# Fitting a minibinder to a DUF1540 protein

Our starting design is an 88-residue helical minibinder that lays its second and third helices against a DUF1540 domain-containing protein from Cellulosilyticum. All structures and binding outcomes here are computed rather than measured.

Target: MPQLRCSAQNCAHNSEQCCCRGEIKVAGNEAQHSENTFCSNFYEDQGGARNAVSQEPTVQMNVGCEATNCTHNNNCNCAADSIDVSGYNACNCDDTCCSSFYPK

Starting binder: SYEEYDRIFREELRRLITALINAESDEEVKRIARELSEVLRAMRASGTPWALRIRRRIKRVMIEYPLNGVKLEPLKEGLRRVLAEVNN

Residues belong to the binder unless marked as the target's. On helix 2, Arg34 forms a salt bridge with target Glu44, while Arg41 and Arg44 pair with target Asp94. On helix 3, Arg56 and Arg60 meet target Glu35, Lys59 hydrogen-bonds to the target's backbone, and Pro66 rests against target Tyr88.

Each variant is made from the running best and compared with it. Only a predicted improvement is carried forward.

## The acidic patch and nearby backbone

Problem: Leu40 on helix 2 has no steady partner. On helix 3, Arg55 grazes target Glu35 and Asp94, Arg60 pairs with target Glu35, and Leu67 contacts target Asn89. Does Leu40Lys/Arg55His/Arg60Lys/Leu67Lys strengthen or weaken the complex?

Solution: It is predicted to strengthen it, and becomes the running best. Lys40 forms salt bridges with target Asp94 and Asp95, His55 hydrogen-bonds to target Asp94, Lys60 stays against target Glu35, and Lys67 shifts to target Tyr88. Engaging the aspartates plausibly helps, though no change is isolated.

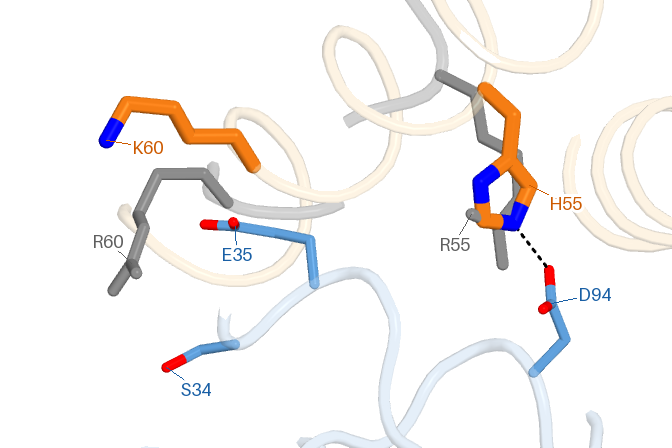
Arg60Lys and Arg55His near target Ser34, Glu35 and Asp94, with old side chains gray, new ones orange and target residues blue. Throughout, dashed lines are the polar contacts of just the one model drawn; the text follows the consensus of the predictions, so the two can differ.

Problem: Lys40 and His55 now hold target Asp94, Lys60 touches target Glu35, and Leu75 on helix 4 has no steady contact. Does Lys40Met/His55Tyr/Lys60Arg/Leu75Phe cost us anything?

Solution: Yes, predicted binding falls. Arg60 regains its salt bridge, but Tyr55 only brushes the target, and Met40 and Phe75 find no partner. Losing the bonds to the aspartates is the likely cost.

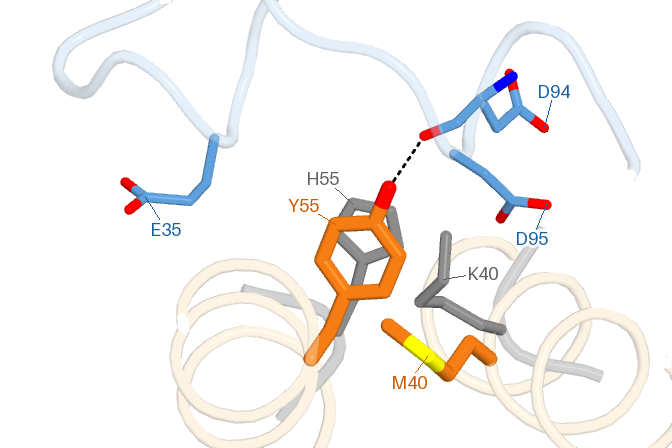
His55Tyr and Lys40Met near target Glu35, Asp94 and Asp95.

Problem: Arg34 pairs with target Glu44, Lys40 and Arg41 meet target Asp94, and Lys60 touches target Glu35. How would you characterise the outcome of Arg34Lys/Lys40Tyr/Arg41Leu/Lys60His?

Solution: Greatly impaired predicted binding. No reliable pose emerges, though removing positive charge opposite an acidic surface is a plausible cause.

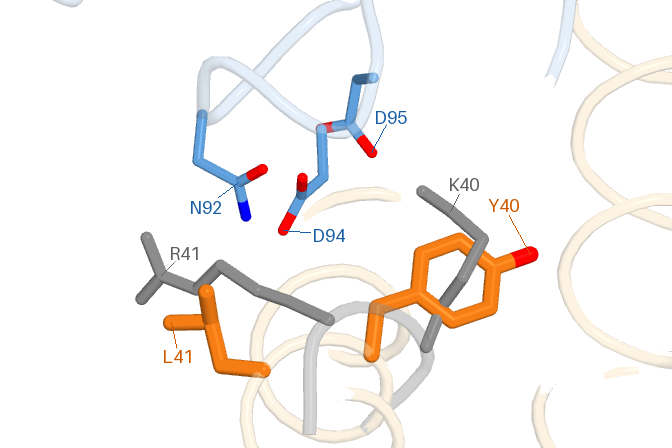
Lys40Tyr and Arg41Leu near target Asn92, Asp94 and Asp95.

Problem: Lys59 hydrogen-bonds to the backbone of target Glu35, Thr37, Asp94 and Thr96. After Lys59Phe, how well does this binder bind?

Solution: Far less well, in the prediction, and its placement becomes uncertain. Lysine's ammonium group can donate hydrogen bonds to converging backbone carbonyls. A phenyl ring cannot, which probably explains the loss.

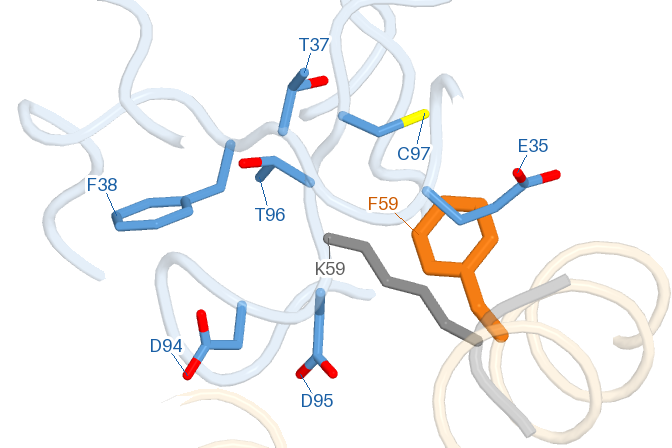
Lys59Phe among target Glu35, Thr37, Asp94 and Thr96.

## From the acidic patch to the rim

Problem: Arg44 contacts target Phe38 and Asp94. Pro66 and Lys67 lie against target Tyr88, which the loop residue Gly69 grazes. Should we expect Arg44Gly/Pro66Lys/Lys67Ala/Gly69Asp to leave binding intact, or change it?

Solution: Predicted binding stays about intact. Lys66 still meets target Tyr88, while the other new residues make no steady contact. The contacts do not explain why losing a salt bridge costs so little.

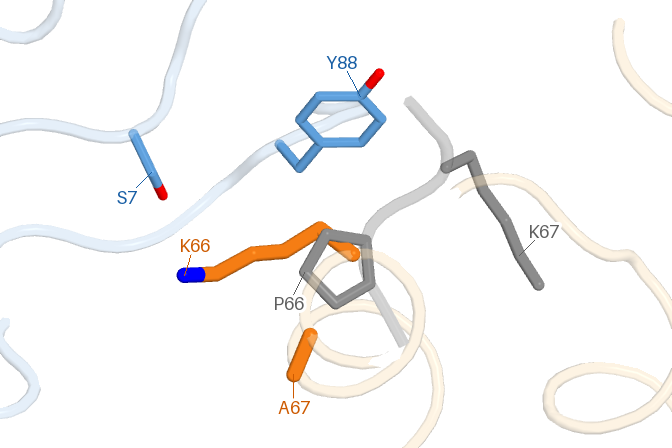
Lys67Ala and Pro66Lys near target Ser7 and Tyr88, with the old binder laid onto the new pose.

Problem: Arg34 and Arg56 pair with target Glu44 and Glu35 respectively, Glu38 skims target Asn92, and Lys59 holds the target's backbone. Does Arg34Leu/Glu38Asn/Arg56His/Lys59Thr strengthen or weaken the complex?

Solution: It weakens the modelled complex greatly, leaving no trustworthy pose. Threonine is probably too short to replace Lys59, and losing both arginines may add to the damage.

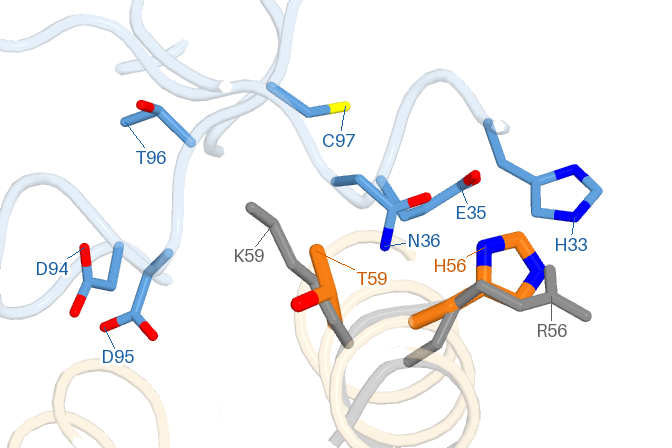
Lys59Thr and Arg56His near target His33, Glu35, Asp94 and Thr96.

Problem: Glu38 on helix 2 only skims target Asn92, and the loop residue Val70 has no steady partner. Does Glu38Gly/Val70Ala cost us anything?

Solution: No, it gains predicted binding and becomes the running best. Neither new residue makes steady contact, but Lys30 now meets target Asn89, and Ile63 and Lys67 reach target Ser86. Removing a negative charge near an acidic target may help.

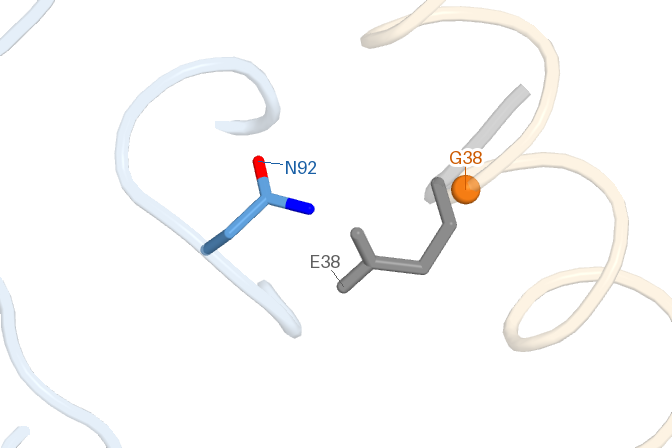
Glu38Gly beside target Asn92.

## The charged faces of helices 2 and 3

Problem: Lys30 on helix 2 lies against target Tyr88 and Asn89, Lys40 and His55 hold target Asp94, and Lys60 touches target Glu35. How would you characterise Lys30Glu/Lys40Arg/His55Glu/Lys60His?

Solution: Predicted binding is severely impaired. Arg40 still reaches the aspartates and His60 hydrogen-bonds to target Glu35, but Glu30 and Glu55 largely disengage. The target's acids may repel the new glutamates.

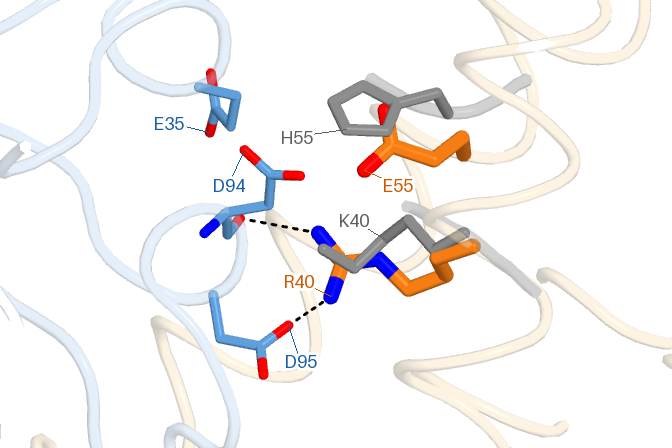
Lys40Arg and His55Glu near target Glu35, Asp94 and Asp95.

Problem: Lys30 touches target Tyr88 and Asn89, and Arg44 spans target Phe38 and Asp94. After Lys30Thr/Arg44Met, how well does the binder bind?

Solution: It is expected to bind far less well. Thr30 hydrogen-bonds to target Asn89, but Met44 only grazes target Asp94, and Lys40 loses its bonds to that aspartate. Since an earlier variant tolerates Gly44, this knock-on loss or the change at position 30 may matter more than the missing arginine.

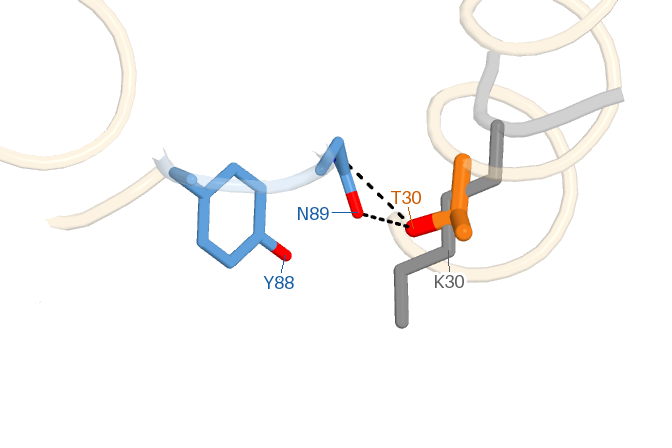
Lys30Thr beside target Tyr88 and Asn89.

Problem: Lys30 touches target Asn89, Arg41 rests on target Asn92 and Asp94, and Arg34 and Arg56 pair with target glutamates. Should we expect Lys30Arg/Arg34Asn/Arg41Lys/Arg56Lys to leave binding intact, or change it?

Solution: The prediction changes much for the worse, with no dependable pose. Only Arg34Asn removes a charge, making it a suspect, but the other swaps alter reach and shape.

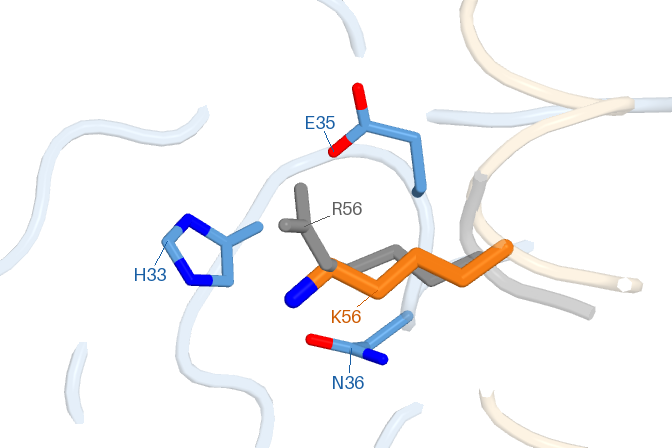
Arg56Lys near target His33, Glu35 and Asn36.

Problem: Arg44 leans on target Phe38 and pairs with target Asp94. Does Arg44Lys strengthen or weaken the complex?

Solution: Neither, by the prediction. Lys44 gives up the aromatic contact but keeps the salt bridge, so the guanidinium group appears dispensable here.

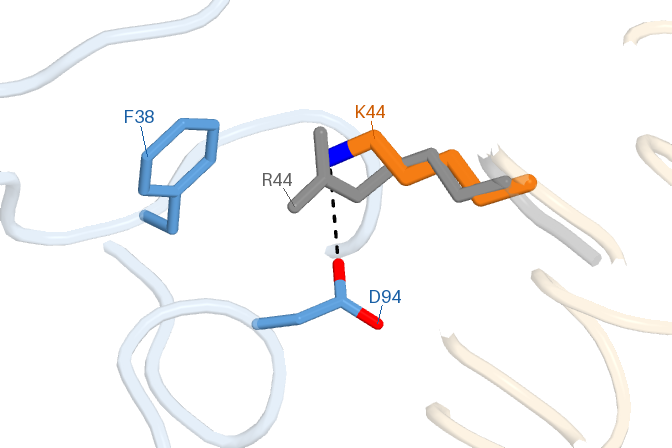
Arg44Lys beside target Phe38 and Asp94.

Problem: Lys40 bridges target Asp94 and Asp95, and Lys60 touches target Glu35. Does Lys40Met/Lys60Arg cost us anything?

Solution: Yes, a great deal of predicted binding. Met40 hardly reaches target Asp94, and Arg41 loses its packing. Arg60 adds a salt bridge to target Glu35, which apparently cannot repay the loss at the aspartates.

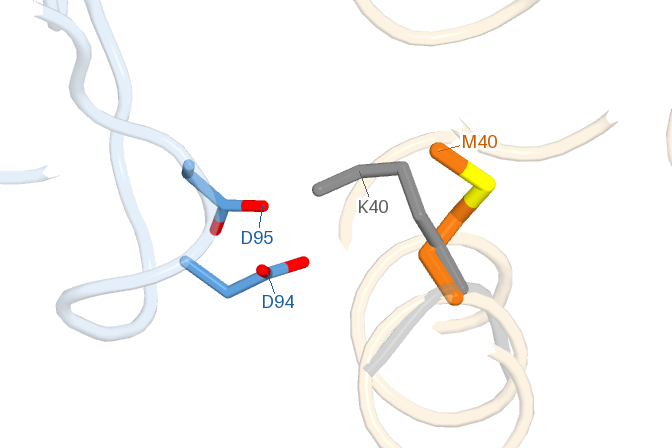
Lys40Met beside target Asp94 and Asp95.

Problem: Arg41 rests on target Asn92 and Asp94, and Lys60 on target Glu35. How would you characterise Arg41Glu/Lys60Arg?

Solution: Essentially unchanged predicted binding. Glu41 keeps the packing and hydrogen-bonds to target Asn92, so this position seems not to need positive charge. Arg60, still against target Glu35, is tolerated, which points to Met40 as the previous variant's trouble.

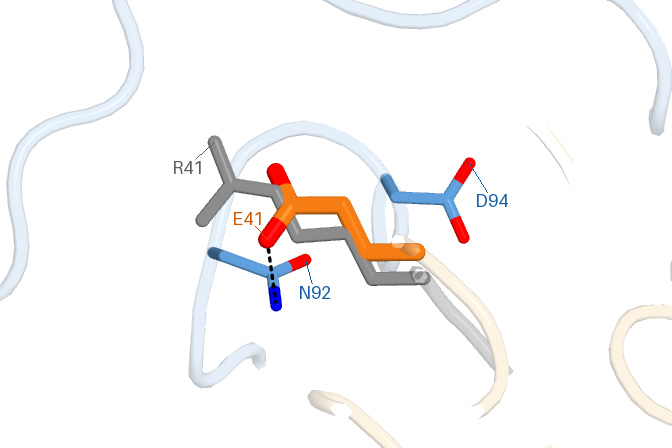
Arg41Glu beside target Asn92 and Asp94.

## Around target Tyr88 and Asp94

Problem: Pro66, near the end of helix 3, sits against target Tyr88. After Pro66Gly, how well does the binder bind?

Solution: Better than before, in the prediction, and this becomes the running best. Gly66 scarcely touches the tyrosine, but Asp26 and Tyr65 now pack against it, with Asp26 adding a hydrogen bond. Removing the rigid proline may let them settle around the ring.

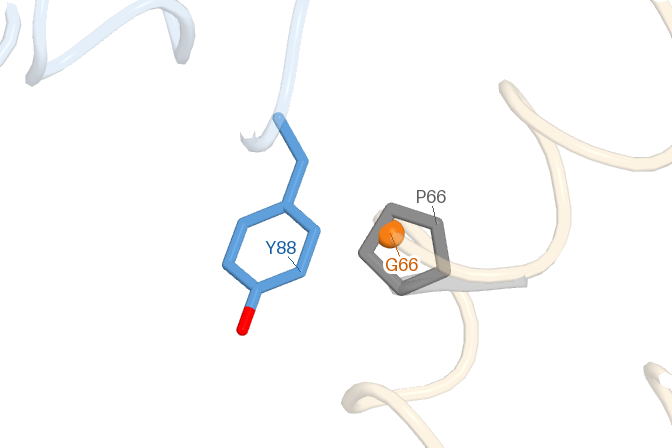
Pro66Gly beside target Tyr88.

Problem: Asp26 on helix 2 hydrogen-bonds to target Tyr88. Should we expect Asp26Gln to leave binding intact, or change it?

Solution: It leaves computed binding about intact. Gln26 merely brushes the tyrosine, suggesting that this hydrogen bond contributes little.

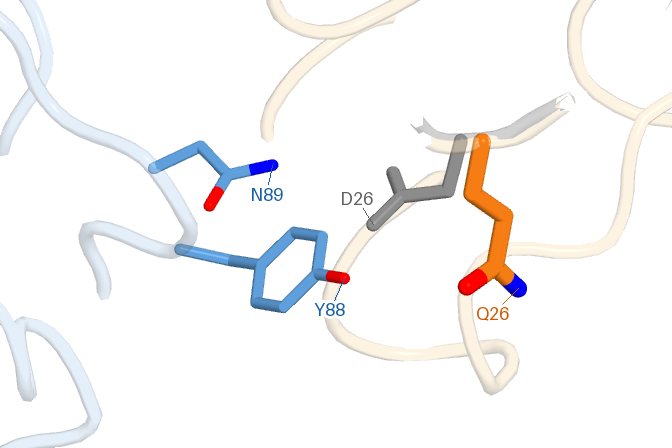
Asp26Gln near target Tyr88 and Asn89.

Problem: Asp26 bonds to target Tyr88, Lys40 and Arg44 pair with target Asp94, and Arg56 contacts target His33 and Glu35. Does Asp26Glu/Lys40Arg/Arg44Tyr/Arg56Ala strengthen or weaken the complex?

Solution: It weakens the predicted complex. Glu26 and Arg40 preserve the polar bonds, but Tyr44 and Ala56 make only glancing contact. The lost salt bridges may together be responsible.

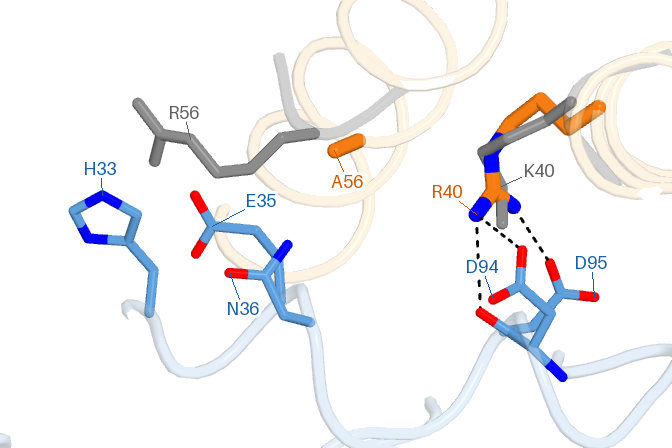
Lys40Arg and Arg56Ala near target His33, Glu35, Asp94 and Asp95.

Problem: Tyr65 on helix 3 lies against target Tyr88. Does Tyr65Trp cost us anything?

Solution: No, predicted binding holds about level. Trp65 covers target Tyr88 and Asn89, and Lys30 replaces Asp26 in bonding to the tyrosine. Either aromatic side chain seems to serve.

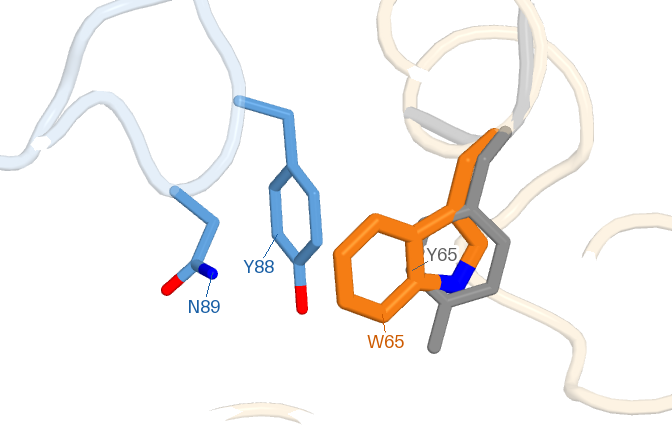
Tyr65Trp beside target Tyr88 and Asn89.

## The backbone between the target's acids

Problem: Arg34 contacts target Glu44 and Cys91, and Lys59 bonds to the backbone around target Glu35 and Asp94. How would you characterise Arg34Lys/Lys59Gln?

Solution: Heavily impaired predicted binding. Lys34 lacks the salt bridge, Gln59 keeps a backbone bond only to target Asp94, and Lys40 releases that residue. A neutral amide probably substitutes poorly for Lys59, although either change could contribute.

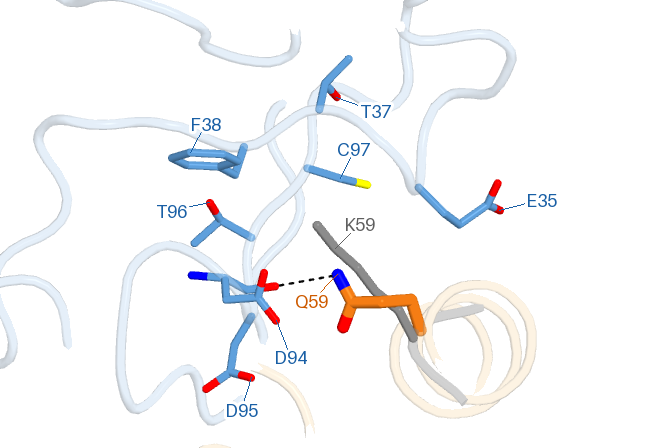
Lys59Gln among target Glu35, Thr37, Asp94 and Thr96.

Problem: Lys40 pairs with target Asp94 and Asp95, while Lys59 holds the adjoining backbone. After Lys40Ser/Lys59Ile, how well does the binder bind?

Solution: It is predicted to bind far less well. Ser40 has no steady contact and Ile59 only grazes the aspartates. His55 and Arg56 also lose polar bonds, suggesting that the lysines help seat their neighbours.

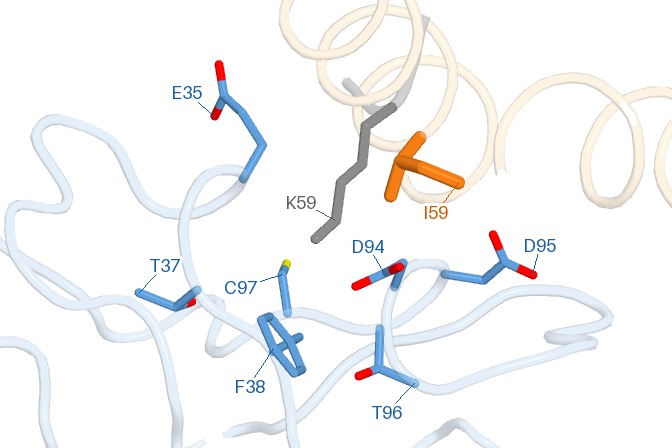
Lys59Ile among target Glu35, Thr37, Asp94 and Asp95.

## The whole interface

The best design overall carries Glu38Gly/Leu40Lys/Arg55His/Arg60Lys/Pro66Gly/Leu67Lys/Val70Ala. It is predicted to bind far better than the start, with a confidently modelled interface.

Final binder: SYEEYDRIFREELRRLITALINAESDEEVKRIARELSGVKRAMRASGTPWALRIHRRIKKVMIEYGKNGAKLEPLKEGLRRVLAEVNN

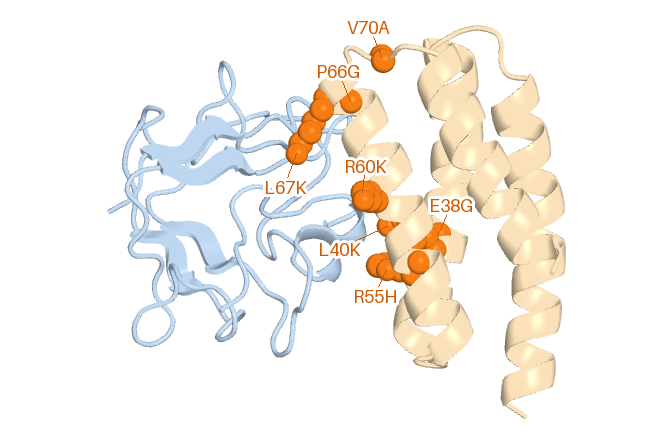
The final complex, with the target pale blue, the binder pale orange and side chains that differ from the start as orange spheres.

The predictions favor two lysines at the heart of the interface: Lys59 for the target's backbone carbonyls, and Lys40 for target Asp94 and Asp95. Every variant with an uncharged residue at either position fares worse, though only Lys59 is tested alone. They also favor keeping Arg34 opposite target Glu44, Arg56 opposite target Glu35 and His55 beside target Asp94, on the evidence of combined changes.

Around target Tyr88, they favor glycine over proline at binder position 66 and accept tyrosine or tryptophan at 65. The small Gly38 and Ala70 help as a pair, while binder positions 26, 41, 44 and 60 allow some variation. The main things to avoid are hydrophobic or short neutral replacements for the central lysines, and stripping several positive charges from the face that meets the target's acids.